The target is a reverse transcriptase family protein from Escherichia coli.

Target sequence: MKGIQKKINKEIFEKIDYPHYLHGALSGRDYISNAAVHTRKRTVICLDITNFYPSISKKDVCSIFKNLMRFSPEVSLCLTELVTLNNKVPQGGCCSSYIANLLFFNSEYNLYNRLKSMGLSYSRLLDDITIS

Starting binder sequence: MREPEAPLYNPSSKSIKEILEVIAEAAEIFAGGKSVKVEVLTGNKSAKFEFKDIEELKKEILKVLN

Backbone model:
């Protein structure tokens, strides 16, 4: 399982060009780069997603592979089984942070663009969202 | 020029309302049917609350921003 998940990371997740507003568990990005987005802001709004990893469904994971990455339904189901445990995305799982980064792909990109058009800054560090 | 000089800011409640609507939209996207904790930091003020309802969230944020 761990070896297969590392190959999924290397061949799939690590090849994605992640939106610049994502700062969690990505090379060259961390809590410092996340905070730097919001320097010199008068008002900062932080949202924290309660029970983030346990709330991720297999349907959400399958949608990442199928709809975002455009794998076939059969391959998407297979990949979903390989990265989940007991129908959940495991805390500390090899692929779990990449899944977390991609979880909101449609809605989050639209939100980011709307915030940007309003002159507001946006970033996310896994389950921590900051708007300023 | 058909328009007078646009102000650098508009203190009207409509501008604050638009910001609240976007924050509420963000909370809906990320809540996933569960609560989300919200913290607002403005000037020397801060407030924390737990989002359960969009209208309640809007009211609480407005208190802090005003």
């Amino acid at each position: 399982m761990k070896g297969i998940q590392k190959k999924i990371n290397k061949e799939i997740f690590e090849k994605i060009d992640y939106p610049h507003y994502l700062h969690g568990a990505l090379s060259g990005r961390d809590y410092i780069s996340n905070a730097a987005v919001h320097t010199r802001k008068r008002t900062v709004i932080c949202l924290d997603i309660t029970n983030f990893y346990p709330s991720i469904s297999k349907k959400d994971v399958c949608s990442i592979f199928k709809n975002l990455m455009r794998f076939s339904p059969e391959v998407s189901l297979c990949l979903t089984e390989l990265v989940t445990l007991n129908n959940k995305v495991p805390q500390g799982g090899c692929c779990s942070s990449y899944i977390a980064n991609l979880l909101f792909f449609n809605s989050e990109y639209n939100l980011y663009n709307r915030l940007k058009s309003m002159g507001l800054s946006y970033s996310r560090l896994l389950d921590d969202i900051t708007i300023s | 020029m058909r328009e007078p000089e646009a102000p650098l800011y508009n203190p009207s409640s409509k501008s604050i309302k638009e910001i609240l609507e976007v924050i509420a939209e963000a909370a809906e996207i990320f809540a996933g049917g569960k609560s989300v904790k919200v913290e607002v930091l403005t000037g020397n003020k801060s407030a924390k609350f737990e989002f359960k309802d969009i209208e309640e969230l809007k009211k609480e944020i407005l208190k802090v921003l005003n």

All structures and binding effects here are model predictions, and experiments might show something different.

Should E25R be avoided in the binder?

Result: Not necessarily; it is predicted to be neutral. E25, on the binder's first helix, forms a salt bridge with target R114. Arginine reverses the charge, loses that bridge and only grazes target L111, which suggests the bridge contributes little. The starting binder remains the working design.

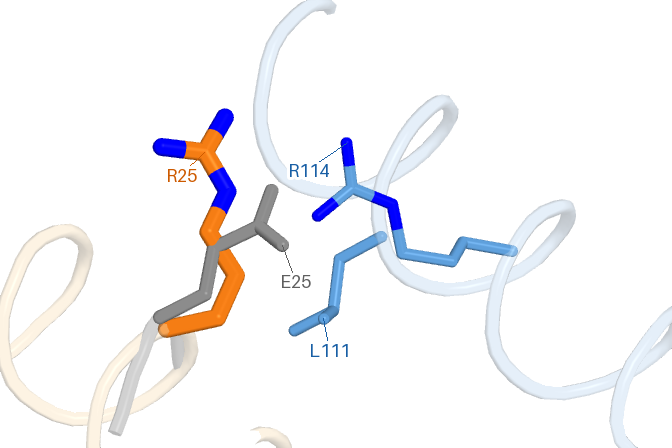
E25R near target L111 and R114, with the old side chain gray, the new one orange and target residues blue. Dashes in these pictures mark polar contacts in a single prediction; the text follows the consensus of the predictions, so the two can differ.

How do V22S and A26R together affect the thermodynamic favourability of binding?

Result: In the prediction it falls sharply. Both sit on the first helix, where V22 rests against target R114, L115 and M118, and A26 against target L111. The candidate cannot be placed reliably on the target, so its contacts are unknown. A small polar serine and a long charged arginine plausibly suit this largely hydrophobic patch poorly, though either could be responsible. Neither is kept.

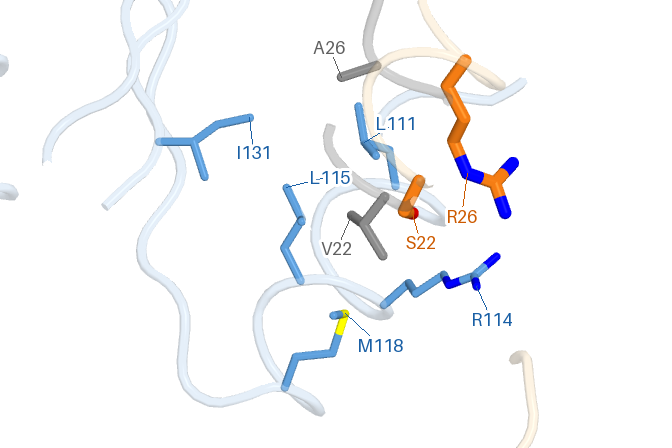
V22S and A26R with target L111, R114, L115, M118 and I131.

Relative to the working design, is the candidate with V22L and T42H a tighter or a looser binder?

Result: Tighter, as modelled. L22 meets the same target R114, L115 and M118 as valine, and its longer side chain may fill the space better. On the binder's first strand, H42 keeps threonine's hydrogen bond to target T43 but packs against target R42 instead of T43. New contacts include binder I19 with target L120 and binder K37 with target T50. The credit cannot be divided, and both changes enter the working design.

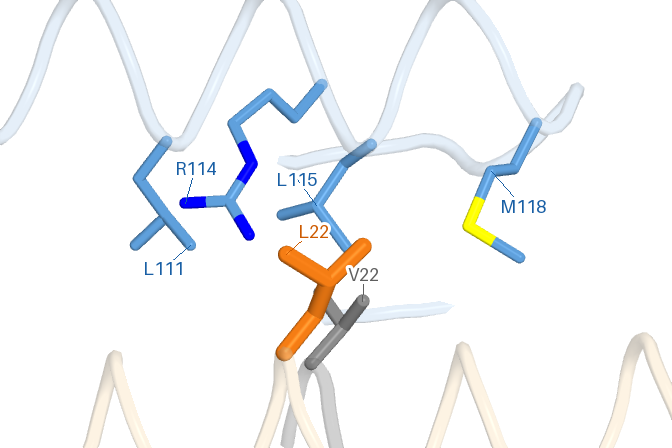
V22L among target L111, R114, L115 and M118.

Frankly, are L22Y, L41H and H42D bad news for binding?

Result: Yes, predicted binding suffers. Y22 touches the same target residues as leucine, but is bulkier and more polar. H41 preserves the backbone hydrogen bond with target V44 while losing the packing against it. D42 still bonds to target T43 and trades packing on target R42 for a salt bridge. Binder I61 also leaves target I45. The lost packing may outweigh the new charge pair, and the candidate is dropped.

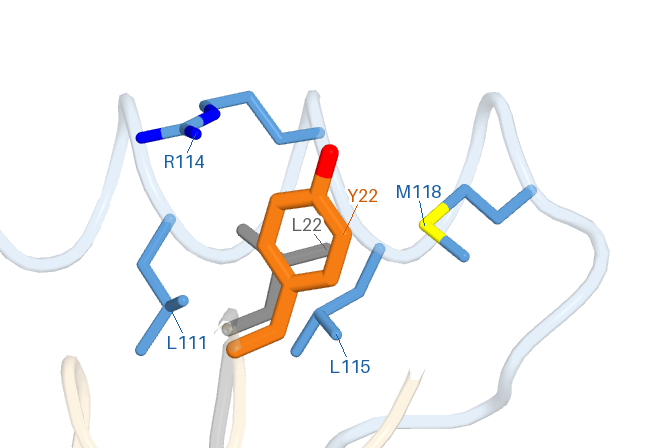
L22Y beside target L111, R114, L115 and M118.

Briefly: E18K with E39K, and binding?

Result: Essentially no predicted effect. On the first helix, K18 lies against target M118 as glutamate does. On the first strand, K39 keeps the backbone hydrogen bond with target C46. Neither contact requires a particular charge, which may be why both reversals are tolerated. The working design stays as it is.

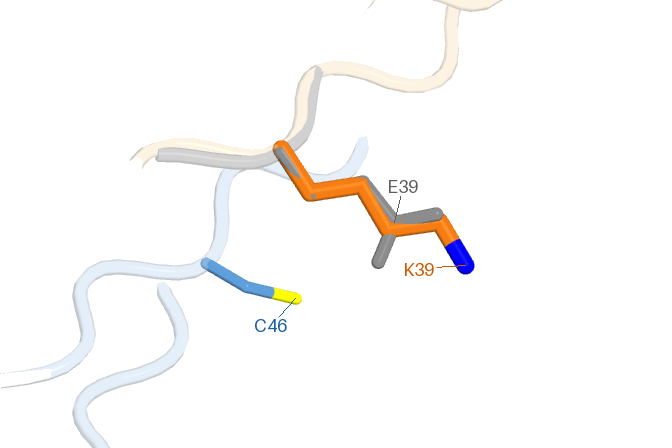
E39K next to target C46.

Should the combination of E39Y, E50D and L65A be avoided?

Result: Yes, computed binding drops. Y39 keeps the backbone bond to target C46 and adds packing there. Shortening E50 on the second strand and L65 on the second helix removes their faint contacts with target T50 and T43, respectively. Binder E18, S35 and V38 also lose interactions with target M118, T50 and L47. These scattered losses hint at a poorer overall fit without singling out a change, and none is kept.

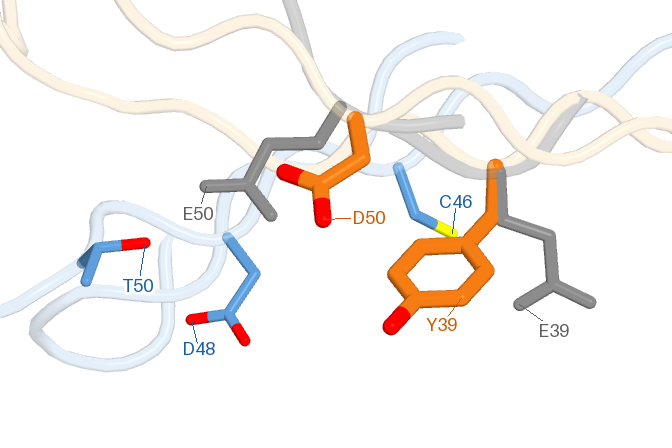
E39Y and E50D with target C46, D48 and T50.

What do F30M and G43D do to the thermodynamic favourability of binding?

Result: It is predicted to stay about level. F30, on the first helix, sits in a pocket of target I49, F104, E108, Y122, R124 and I129. Flexible, hydrophobic methionine reaches all of these but Y122. In the loop after the first strand, D43 retains glycine's backbone bond to target R42 and adds a salt bridge, while binder S35 loses a hydrogen bond to target T50. The effects may be small or may cancel. The working design is unchanged.

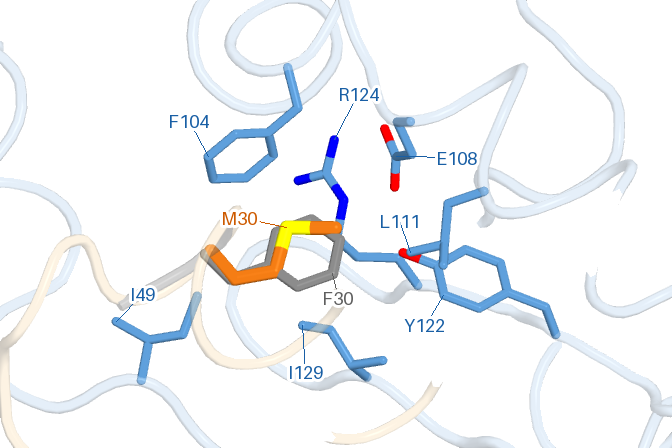
F30M among target I49, F104, E108, L111, Y122, R124 and I129.

Does a candidate with F30Y, E39K and V40W bind more tightly or more loosely than the working design?

Result: Far more loosely, according to the prediction. Y30 gains hydrogen bonds to target E108 and Y122 and contacts target L111, but no longer packs against target Y122 or R124. K39 keeps its backbone bond to target C46. On the same strand, W40 touches target T43 as well as valine's partner, target I45, which binder I61 now loses. Binder E18 and S35 lose contacts too. Since E39K is tolerated alongside E18K, the likelier causes are a hydroxyl in the pocket or tryptophan's bulk. The candidate is set aside.

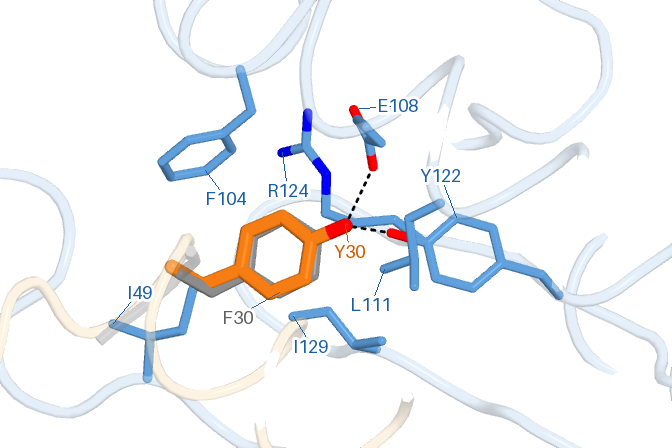
F30Y with target I49, F104, E108, L111, Y122, R124 and I129.

In plain terms, are E18I and V38L bad news for binding?

Result: Yes, binding is expected to weaken. I18 still touches target M118, and L38, on the first strand, still touches target L47, so the direct contacts do not explain the decline. Elsewhere, binder S35 loses a hydrogen bond to target T50 and binder I61 leaves target I45. Leucine may sit less well in the strand than beta-branched valine, but its effect is not isolated. Neither change is carried forward.

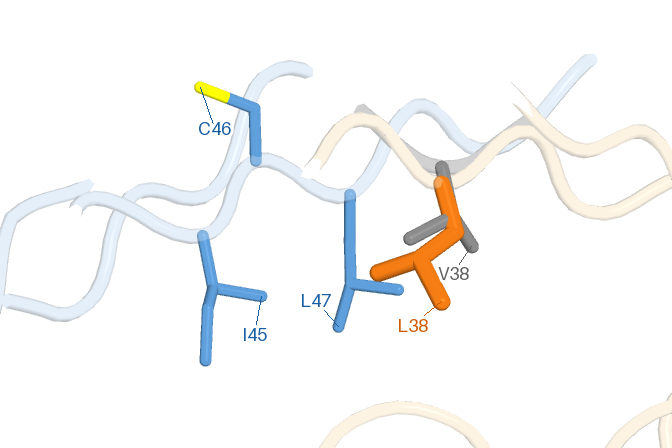
V38L alongside target I45, C46 and L47.

In short: A6D and binding?

Result: Predicted binding improves. A6, in the binder's N-terminal loop, has no lasting contact with the target. D6 packs against target K41 and hydrogen-bonds to the backbone of target R42, in a positively charged stretch that should suit an acidic side chain. Binder P7 now reaches target L120, and binder L8 reaches target T43 and S132, although binder H42 stops packing on target R42. Aspartate appears to anchor the loop so that its neighbours can join the interface. As the only change, A6D earns the credit and joins the working design.

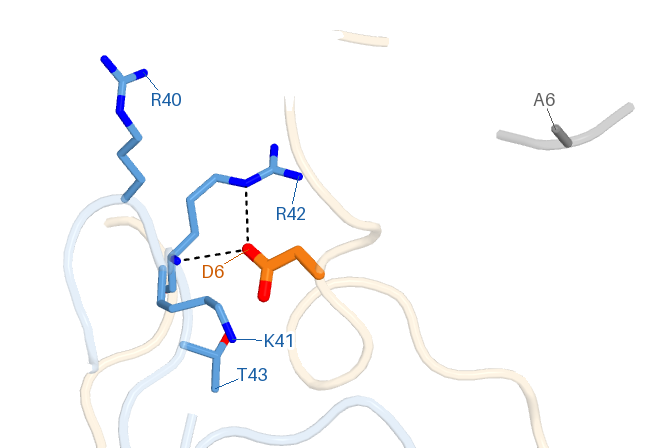
A6D near target R40, K41, R42 and T43, with the old binder laid onto the new pose.

Should K34R, S35P and F51T be avoided as a set?

Result: No, they boost modelled binding. In the loop between the first helix and first strand, K34 merely rests against target S55. R34 keeps that contact and adds hydrogen bonds to target S55 and the backbone of target T50, as arginine's several donor groups allow. P35 retains serine's backbone bond to target T50 and may stiffen the loop. Position 51, on the second strand, has no stable target contact either way. Binder I23 gains target L47, and binder F30 gains target F52. No change is tested alone, and all three enter the working design.

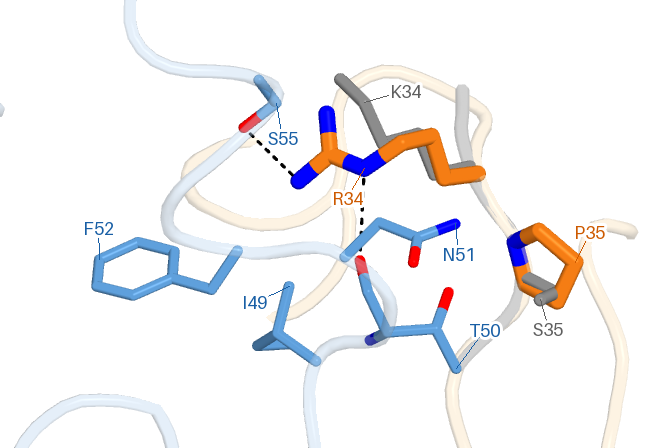
K34R and S35P with target I49, T50, N51, F52 and S55.

How is the thermodynamic favourability of binding affected by I23V and L41T?

Result: It is essentially unaffected in the model. On the first helix, the smaller V23 keeps target I45 and L47 but no longer reaches target I131. T41 maintains the backbone bond with target V44, which needs no particular side chain. Modest trimming seems tolerable here, but the working design keeps I23 and L41.

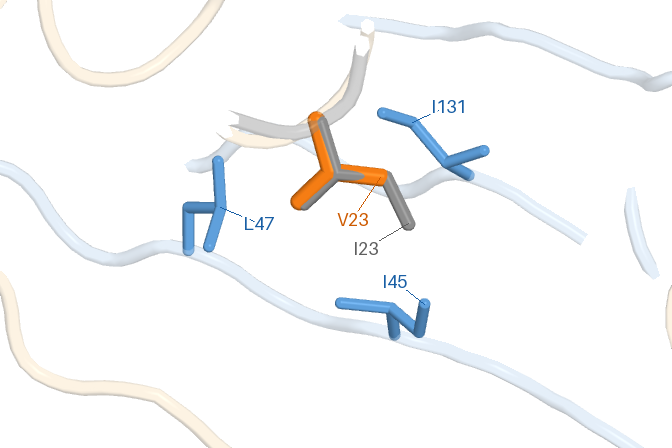
I23V beside target I45, L47 and I131.

Compared with the working design, is the candidate with V36Q and G43E tighter or looser?

Result: Looser, by prediction. V36, on the first strand, packs against target L47 and I49, whereas polar glutamine keeps only L47. E43 retains the backbone bond to target R42 and adds a salt bridge. Contacts also shift along the helix: binder A26 and F30 gain target L111, binder L22 and E25 lose it, and binder I23 loses target L47. Since an acid at 43 is tolerated alongside F30M, glutamine on a hydrophobic patch is the likelier cause, though that is unproven. Both changes are discarded.

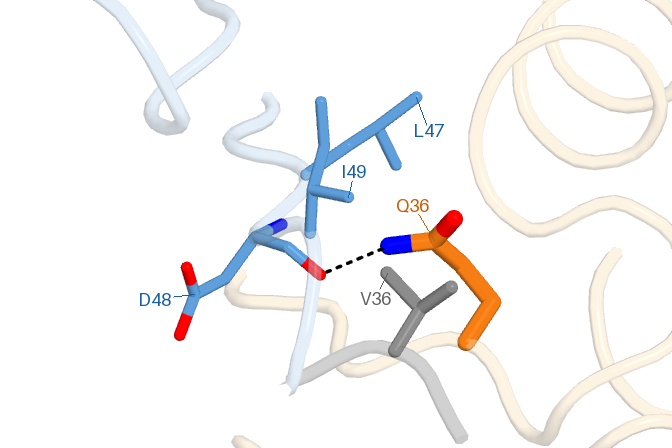
V36Q with target L47, D48 and I49.

Honestly, are P7M and A27V bad news for binding?

Result: No, the predicted news is neutral. In the N-terminal loop, M7 keeps proline's contact with target L120 but loses target G119. On the first helix, V27 packs against target L47, which alanine only brushes. However, binder I23 loses target I45 and L47, and binder I29 loses target L111, so the added bulk may simply redistribute the packing. The working design stands.

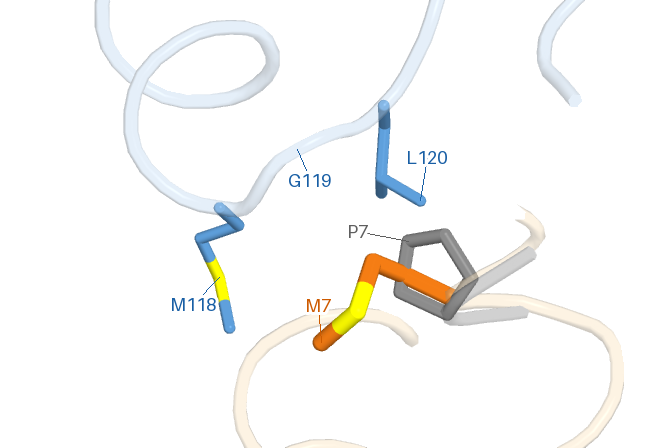
P7M near target M118, G119 and L120.

Briefly: L8I and binding?

Result: No clear effect is predicted. This N-terminal loop residue keeps its contacts with target T43 and S132 and swaps target I45 for target L120. Exchanging one hydrophobic partner for another looks like an even trade, and the working design retains leucine.

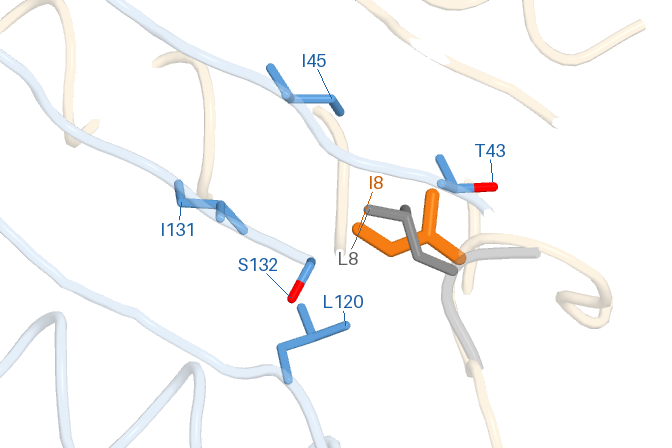
L8I among target T43, I45, L120, I131 and S132.

Should E18D, L22F and P35L together be avoided?

Result: Yes, predicted binding falls. D18 still touches target M118. F22 keeps target R114 and L115 but exchanges target L111 for M118. L35 keeps the backbone bond to target T50 and adds further bonding and packing there, yet binder F30 loses target F52. An aromatic ring at 22 may fit less well than leucine, as the tyrosine candidate also hints, or the loop may miss proline's rigidity. None of these changes is kept.

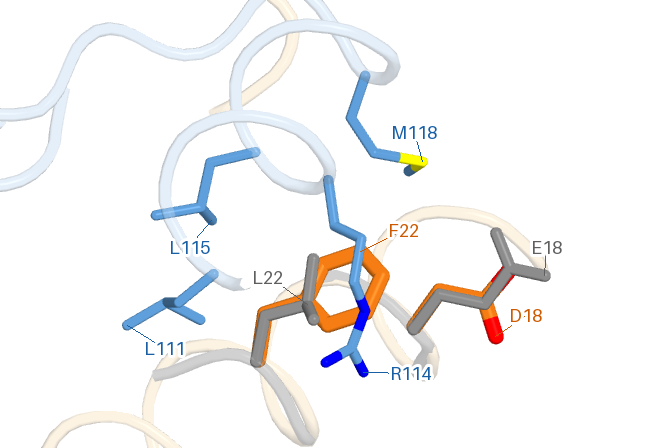
L22F and E18D with target L111, R114, L115 and M118.

The best design overall carries A6D, V22L, K34R, S35P, T42H and F51T. It is predicted to bind far better than the starting binder, with a confidently modelled interface.

Final binder sequence: MREPEDPLYNPSSKSIKEILELIAEAAEIFAGGRPVKVEVLHGNKSAKFETKDIEELKKEILKVLN

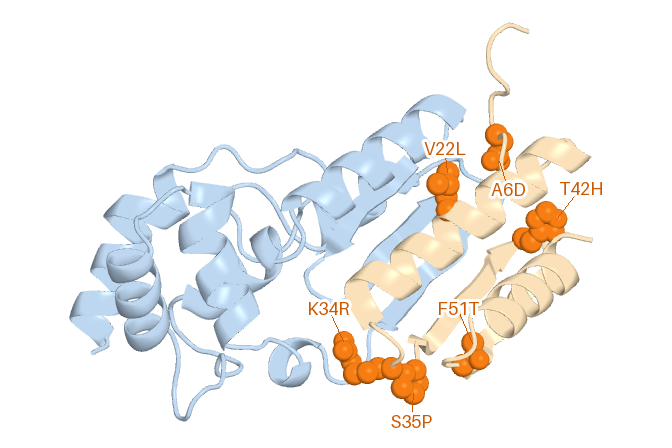
The final complex, with the target pale blue, the binder pale orange and side chains that differ from the start as orange spheres.

What does this target want from a binder?

The predictions favour a hydrophobic helix face next to a strand that pairs with the target's backbone. On the binder's helix, that means leucine at 22 against target L111, R114 and L115, an aliphatic residue at 23 against target I45 and L47, and phenylalanine, or perhaps methionine, at 30 in the pocket by target I49, F104 and I129. Along the strand, binder residues 37, 39 and 41 supply backbone bonds to target D48, C46 and V44, while valines at 36, 38 and 40 cover target I49, L47 and I45.

At the edges, the predictions favour aspartate at binder position 6, bonding to the backbone of target R42 and apparently drawing in the N-terminal loop. They also favour histidine at 42 by target T43, and arginine and proline at 34 and 35 by target T50 and S55, though these arrive only in combinations. Charge at binder positions 18, 25 and 39 seems to matter little, and candidates that add a salt bridge to target R42 show no net predicted gain.

The predictions argue against serine or aromatic rings at binder position 22, arginine at 26, tyrosine at 30, glutamine at 36 and larger side chains at 38 and 40. Each appears only alongside other changes, so these cautions are inferences.